Tuning a nanobody against an NlpE N-terminal domain protein

The surface this nanobody covers is a stretch of beta strands and their connecting loops, where exposed hydrophobic side chains lie beside acidic and basic ones. It belongs to an NlpE N-terminal domain-containing protein from Bacteroidota. Nothing here is measured: structures and binding effects alike are computational predictions.

Target: MKSFSKIQFFIMAIAAILFNACNNGNQPSLDGTYINHAEGEFSIADDTLEVEHVQQRHYLIHRKTGFRIKNEAGKPGKLQQESEEWKAEYDIGSMSMTENKKARVISFDPDKGVLMLENSKYQRIN

Starting nanobody: QVQLQESGGGLVQAGDSLRLSCAASGRTDSPNTAGWFRQAPGKEREFVAGINADSDTTHYADFVKGRFTISRDNVKNTVYLQMNSLKPEDTAVYYCAASHSGKFPFAGKAKMYWGQGTQVTVSS

This is the structural model for those sequences.
């Protein structure tokens, strides 16, 4: 992003399709750490999606989930962890990504720093 | 939509083995995160075992450790629960569940799809 100064605008003339992305110097970026805390009938979980731009419309999403399984009486047990990695492609028109393993759709509201995965809302923290 | 059908339950003796199957249909063009749950009479439904869609990482409830194994056949869209060294306290209706984006064991508000259940009865 520091390279988006007006002086560097010559070099980016070949990538003219990105002009609107650089309009205000620092455009909202989808990159960041998005978190969701949820409690369900069977567990409590803190889920993290780290969104990382790779090139053009291609992104990596690193999912890290910390969770505790509830016993029959509803009491949470020990902390367990799980990690996943997704490749995703961003569509500017819909402001969403489709990840490559299950075709899950990830919608973004960049102005609010919010990511939606199905009905779960993740808030950007950085 | 995902539709789930369990099979393989039955009446067995303590120490016996059973293998439960959960066949998935509908939106099955990619693996779902899946799991097994059970409900004994008069008790709440509880988690037994789960398998992650992408990594095949497995998780088990503490009471299961060492006796049950969850596995997946992605060609058949089927999830299995191999239950060894069965005890009378394993008597329950066993349910298969799946989620496209759910965390294990199905935390939060992600949509979960459930099977109808299959009865497992272990006599002493």
């Amino acid at each position: 992003m520091k390279s988006f100064s007006k002086i560097q605008f010559f070099i980016m003339a070949i990538a003219a399709i990105l002009f609107n992305a650089c309009n205000n110097g620092n455009q909202p970026s989808l990159d960041g750490t998005y978190i969701n805390h949820a409690e369900g009938e069977f567990s409590i979980a803190d889920d993290t999606l780290e969104v990382e731009h790779v090139q053009q419309r291609h992104y990596l999403i690193h999912r890290k989930t910390g969770f505790r399984i509830k016993n029959e009486a509803g009491k949470p047990g020990k902390l367990q962890q799980e990690s996943e990695e997704w490749k995703a492609e961003y569509d500017i028109g819909s402001m969403s990504m489709t990840e490559n393993k299950k075709a899950r759709v990830i919608s973004f509201d960049p102005d609010k720093g919010v990511l939606m995965l199905e009905n779960s809302k993740y808030q950007r923290i950085n | 939509q995902v539709q789930l059908q369990e099979s393989g339950g039955g009446l067995v003796q303590a120490g016996d083995s059973l293998r439960l199957s959960c066949a998935a249909s509908g939106r099955t063009d990619s693996p779902n995160t899946a799991g097994w749950f059970r409900q004994a009479p008069g008790k709440e439904r509880e988690f037994v075992a789960g398998i992650n869609a992408d990594s095949d990482t497995t998780h088990y409830a503490d009471f299961v450790k060492g006796r049950f194994t969850i596995s997946r056949d992605n060609v058949k869209n089927t999830v299995y629960l191999q239950m060894n060294s069965l005890k009378p306290e394993d008597t329950a209706v066993y349910y298969c569940a799946a989620s496209h984006s759910g965390k294990f064991p199905f935390a939060g508000k992600a949509k979960m799809y459930w099977g109808q259940g299959t009865q497992v009865t272990v006599s002493s």

Numbering runs sequentially along each chain and follows no antibody scheme. Mutated residues always belong to the binder, and the partners they contact belong to the target. Each variant is compared with its parent, the best design so far.

We begin with H59->Y and A107->N. In CDR2, H59 rests on target F67 and hydrogen-bonds to Q80 and E82, while A107 in CDR3 lies against target S43 and A45. Scored against the target, the variant shows a predicted loss in affinity. Its pose is uncertain, so we cannot say which larger side chain is responsible.

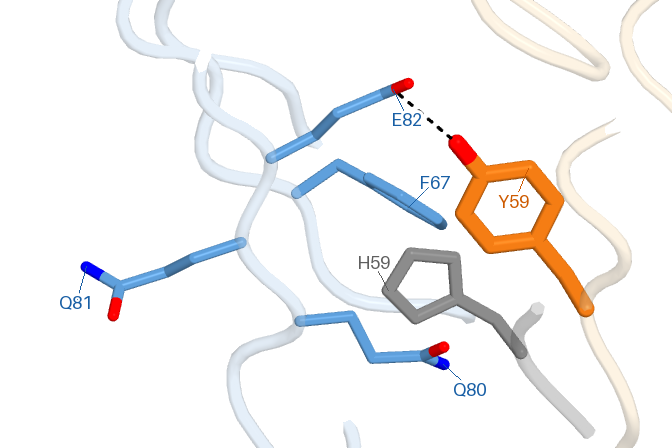
H59->Y near target F67, Q80 and E82, with the old side chain gray, the new one orange and target residues blue. In every panel, a dashed line is a polar contact in that particular model; a bond that most other predictions lack is treated as absent in the text.

Next come N52->R, T57->S and F106->L. N52 hydrogen-bonds to target E82 and E84, T57 has no steady partner, and F106 grazes target S43. With these mutations, predicted affinity falls. Arginine seems a natural match for two glutamates, but there is no reliable pose in which to check that.

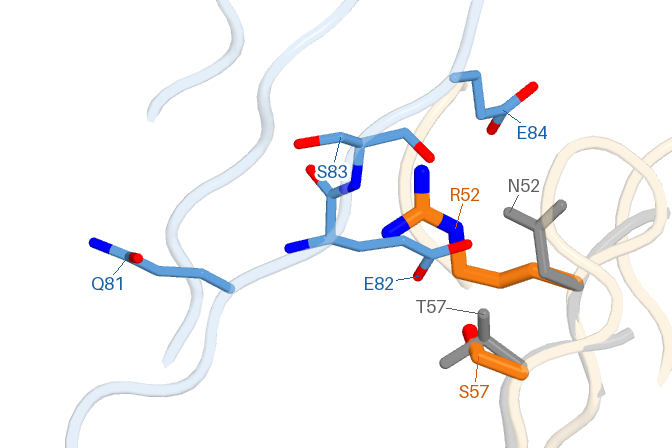
N52->R and T57->S on the parent's pose, near target E82 and E84.

H59->K and S101->H replace the histidine on target F67 and a CDR3 serine that hydrogen-bonds to target R63 and E118. One would expect this variant to bind more weakly than the parent. The model cannot place it with confidence, though either mutation could disturb existing hydrogen bonds.

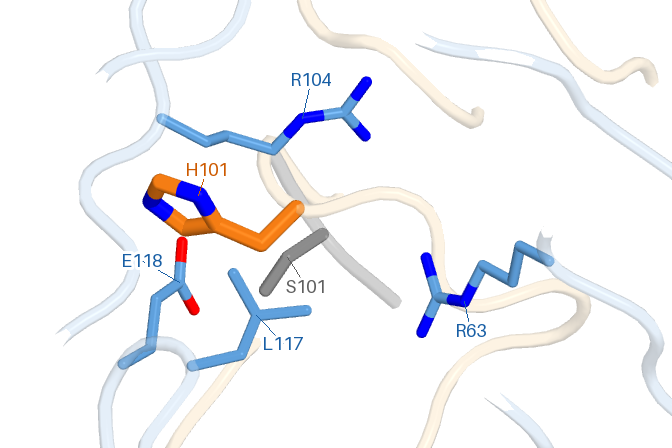
S101->H on the parent's pose, near target R63, L117 and E118.

N32->L, N52->W, S99->F and F106->Y arrive together. Only N52 is well engaged, with target E82 and E84; N32 brushes K102, F106 brushes S43, and S99 has no steady contact. Engagement with the target likely fades. No dependable pose emerges, but tryptophan may be too bulky for the asparagine's polar site.

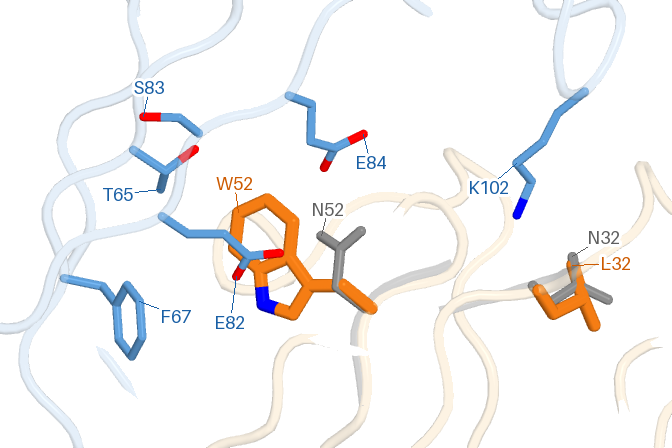
N52->W and N32->L on the parent's pose, near target E82, E84 and K102.

G108->D and A110->S alter CDR3 residues that skim target A38 to G40, and E118 and S120, respectively. The computed result is essentially no change in affinity. D108 only grazes target S120 and S110 finds no partner, suggesting that both are peripheral. The starting design remains the parent.

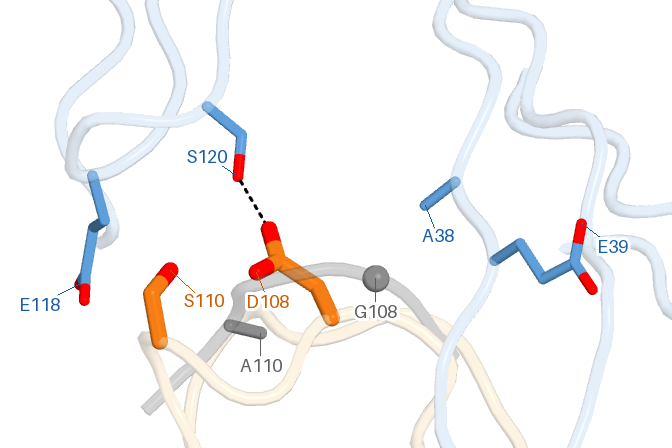
G108->D and A110->S near target A38, E39, E118 and S120.

Now N52->R is combined with G102->D, K103->Q and P105->F. N52 bonds to the target's glutamate pair, G102 has no steady contact, K103 lies near the like-charged target R63, and P105 rests on S43, F67 and I69. Predicted affinity rises, and this becomes the parent. R52 forms salt bridges with target E82 and E84, and D102 with R63 and R104. Q103 hydrogen-bonds to target S120, and F105 packs against F67. Better charge matching is a plausible reason, although R52 also appeared in a losing variant and cannot take the credit alone.

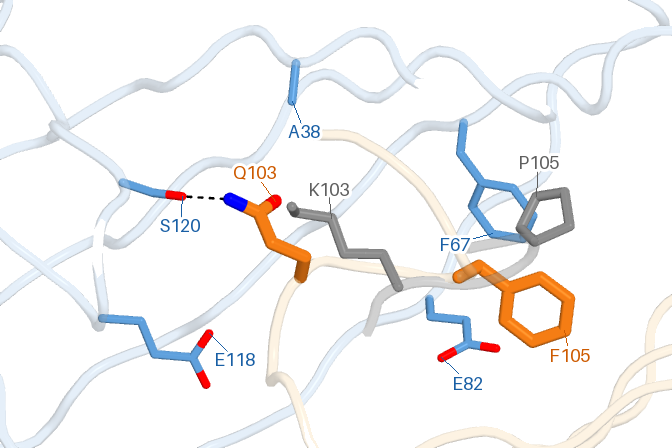
K103->Q and P105->F, with the old binder on the new pose, near target F67, E118 and S120.

In this parent, N32->G, S101->R and F106->Y replace residues that respectively hydrogen-bond to target K102, hydrogen-bond to E118, and graze G40 and S43. We would expect weaker binding from this variant. Its placement is unresolved, so losing those hydrogen bonds is only a possible cause.

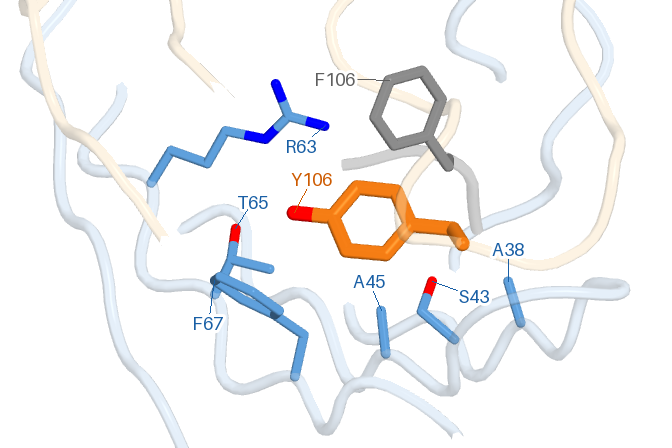
F106->Y on the parent's pose, near target S43, A45 and F67.

F104->A and M112->R change two hydrophobic CDR3 residues: F104 sits against target T65, F67 and E82, and M112 against F42. Engagement likely fades sharply. There is no trustworthy pose, but shrinking one side chain and charging the other probably sacrifices packing on the target's aromatic rings.

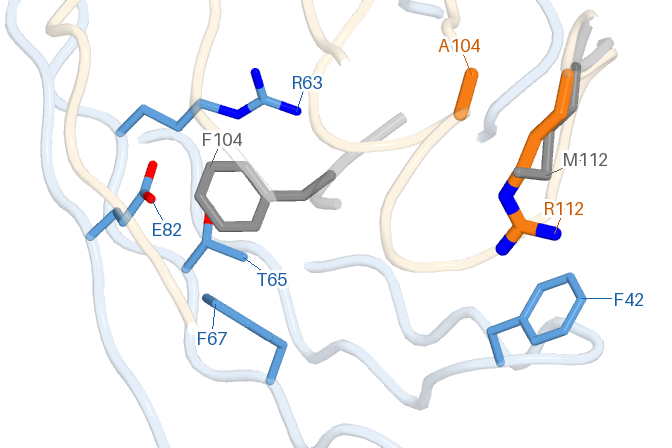
F104->A and M112->R on the parent's pose, near target F42, T65 and F67.

Consider A53->W and A107->I. A53 has no steady contact, and A107 offers a backbone hydrogen bond to target S43. The pair brings a predicted gain in affinity and is carried forward. I107 packs on target A45, while binder framework residues Y60 and D62 gain hydrogen bonds to target Q80 and K78. Isoleucine may fill the space better, but an indirect effect of W53, which has no steady partner, remains possible.

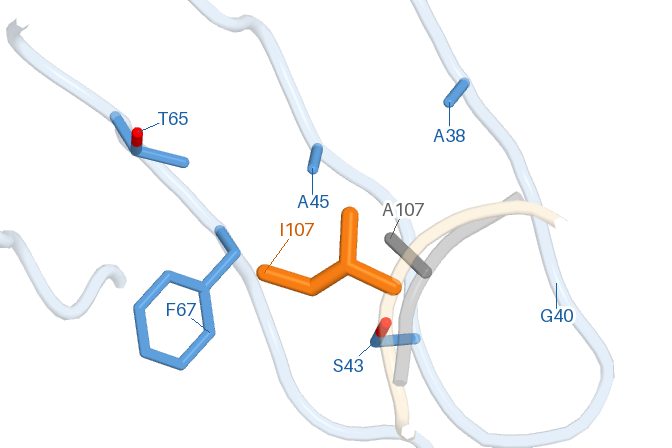
A107->I near target A38, S43 and A45.

The next mutations are N32->S, R52->K, D54->N and S101->G. N32 hydrogen-bonds to target K102 and D54 forms a salt bridge with it; R52 pairs with target E82, and S101 bonds to E118. Modelled affinity falls. S32 and K52 keep comparable contacts, but N54 loses the salt bridge and G101 the hydrogen bond. Those losses, along with the framework bonds from Y60 and D62, may explain the decline.

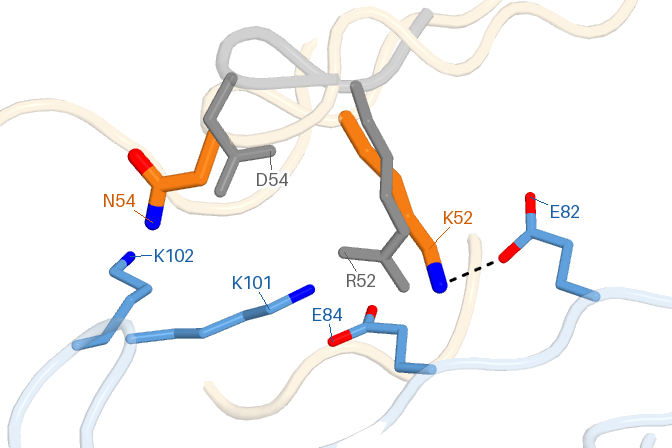
R52->K and D54->N near target E82, E84, K101 and K102.

D102->T comes with F106->L. D102 pairs with target R63 and R104 but also lies near the acidic E84, while F106 brushes F42 and S43. Tighter binding is expected, making this the new parent. T102 hydrogen-bonds to target R63 and packs on R104, L106 makes only light contact, and binder D54 gains a salt bridge to target K101. Threonine may keep a useful polar contact while avoiding repulsion from E84.

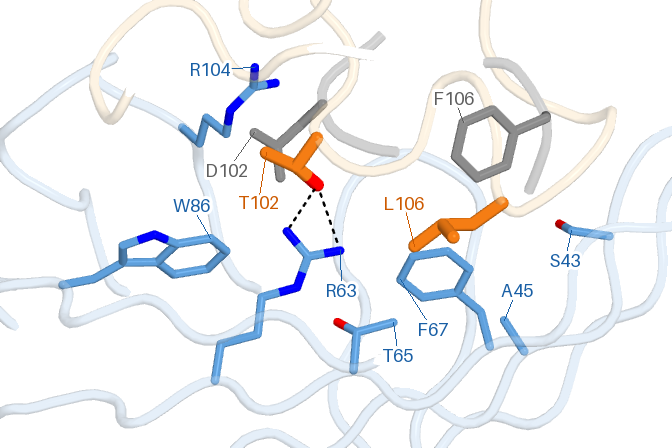
D102->T and F106->L near target S43, R63, W86 and R104.

N32->G, R52->N, T57->H and S101->Y follow. N32 and T57 make glancing contacts, whereas R52 bridges target E82 and E84 and S101 bonds to E118. Engagement likely weakens greatly. H57 and Y101 add hydrogen bonds to target E82 and N119, but N52 hardly reaches E82, and binder D54 loses target K101. The new bonds apparently cannot make up for the missing salt bridges.

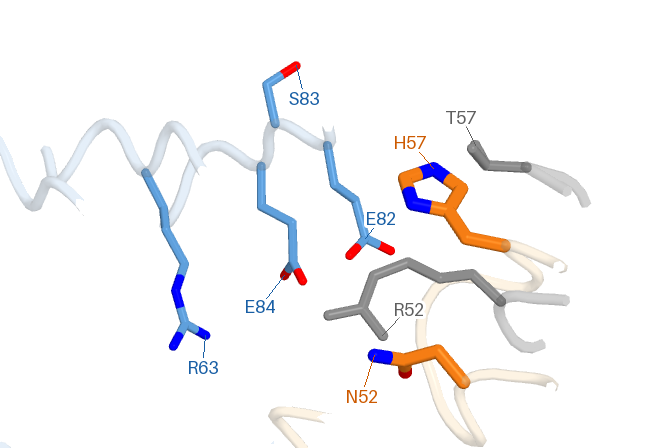
R52->N and T57->H near target R63, E82 and E84.

P31->D and T33->S change CDR1 residues without steady contacts, and H100->P changes one with a backbone hydrogen bond to target R104. This variant scores a predicted gain and becomes the parent. D31 makes a backbone hydrogen bond with target K102, S33 stays unengaged, and P100 just touches E118. Trading one bond for another does not explain much; proline might help by stiffening CDR3.

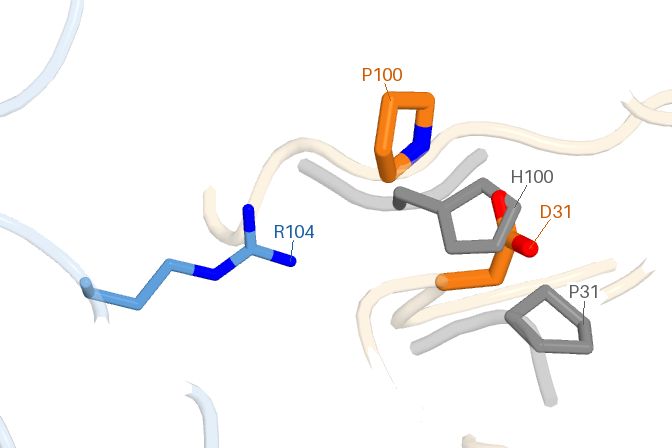
H100->P and P31->D near target R104.

Take R52->K, S101->V, L106->F and G108->S. R52 pairs with the target's glutamates, S101 bonds to E118, L106 has a backbone bond to S43, and G108 grazes S43. Predicted affinity drops steeply. K52 and F106 preserve their bonds, but V101 and S108 have no steady contact, and binder D31 and T102 lose backbone bonds. Removing the serine hydroxyl may unsettle the loop.

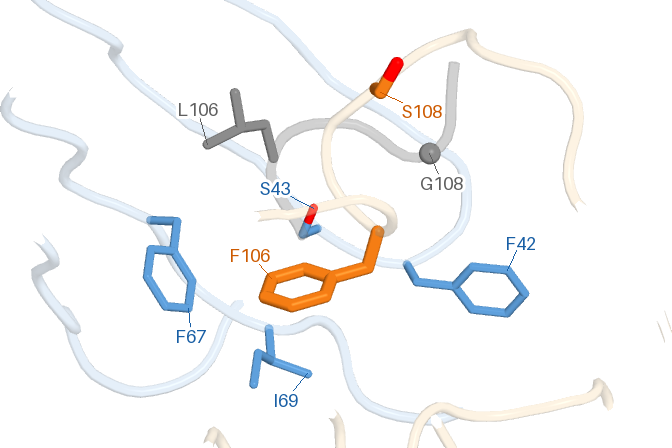
L106->F and G108->S, with the old binder on the new pose, near target F42, S43 and F67.

With D29->A, S101->A and F105->L, we alter residues bonded to target K102 and E118, plus a phenylalanine that now lacks steady contact. One would expect much weaker binding. Both alanines lose their hydrogen bonds, L105 stays unengaged, and binder D31 and E46 lose bonds too. Fewer polar anchors probably account for part of the decline.

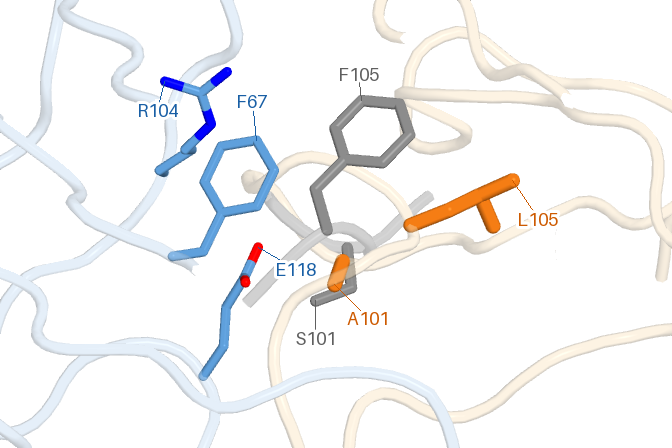
F105->L and S101->A near target F67, R104 and E118.

D56->S and K109->G change a residue without steady contact and one that skims target A38. Engagement likely falls off sharply. Neither new residue finds a partner, and binder D31 and D54 lose bonds to target K102 and K101. The mutated residues' own contacts do not explain this, so altered loop shape is a possibility.

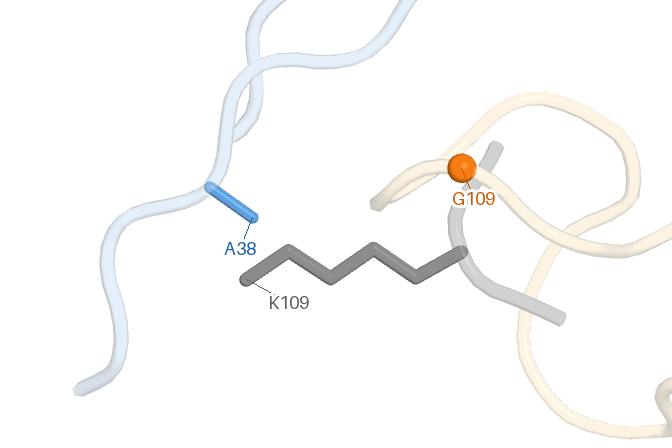
K109->G near target A38.

The best design is therefore the parent that acquired D31, S33 and P100. It also carries R52, W53, T102, Q103, F105, L106 and I107. It is predicted to bind far better than the start, with moderate confidence in the interface.

Final nanobody: QVQLQESGGGLVQAGDSLRLSCAASGRTDSDNSAGWFRQAPGKEREFVAGIRWDSDTTHYADFVKGRFTISRDNVKNTVYLQMNSLKPEDTAVYYCAASPSTQFFLIGKAKMYWGQGTQVTVSS

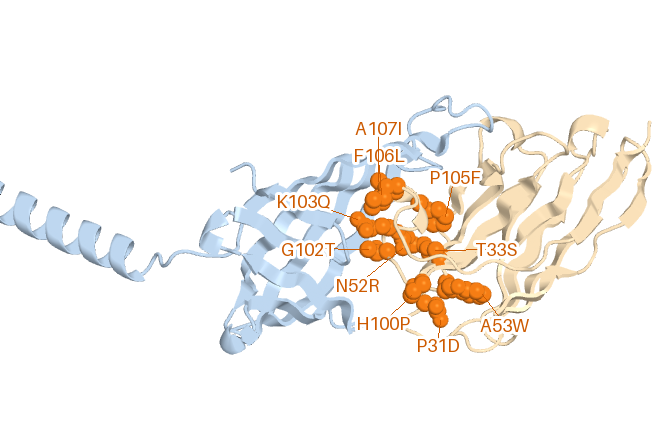
The final complex, with the target pale blue, the binder pale orange and side chains that differ from the start as orange spheres.

The predictions favor a binder that matches the target's charges locally: arginine at 52 for target E82 and E84, and aspartate at 54 for K101 and K102. In CDR3 they favor small polar residues, S101 for target E118 and neutral T102 beside R63 and W86, with aliphatic I107 near target A38. Binder F37 and W114 cover target F42, F47 covers I69, and H59 rests on F67 while bonding to Q80.

They argue against replacing S101 or H59, neutralizing D54, or stripping hydrophobic character from F104 and M112 together. Even the lightly engaged D56 and K109 deserve care. Since every variant combines mutations, these preferences are inferences from combinations, and none is established for a single position.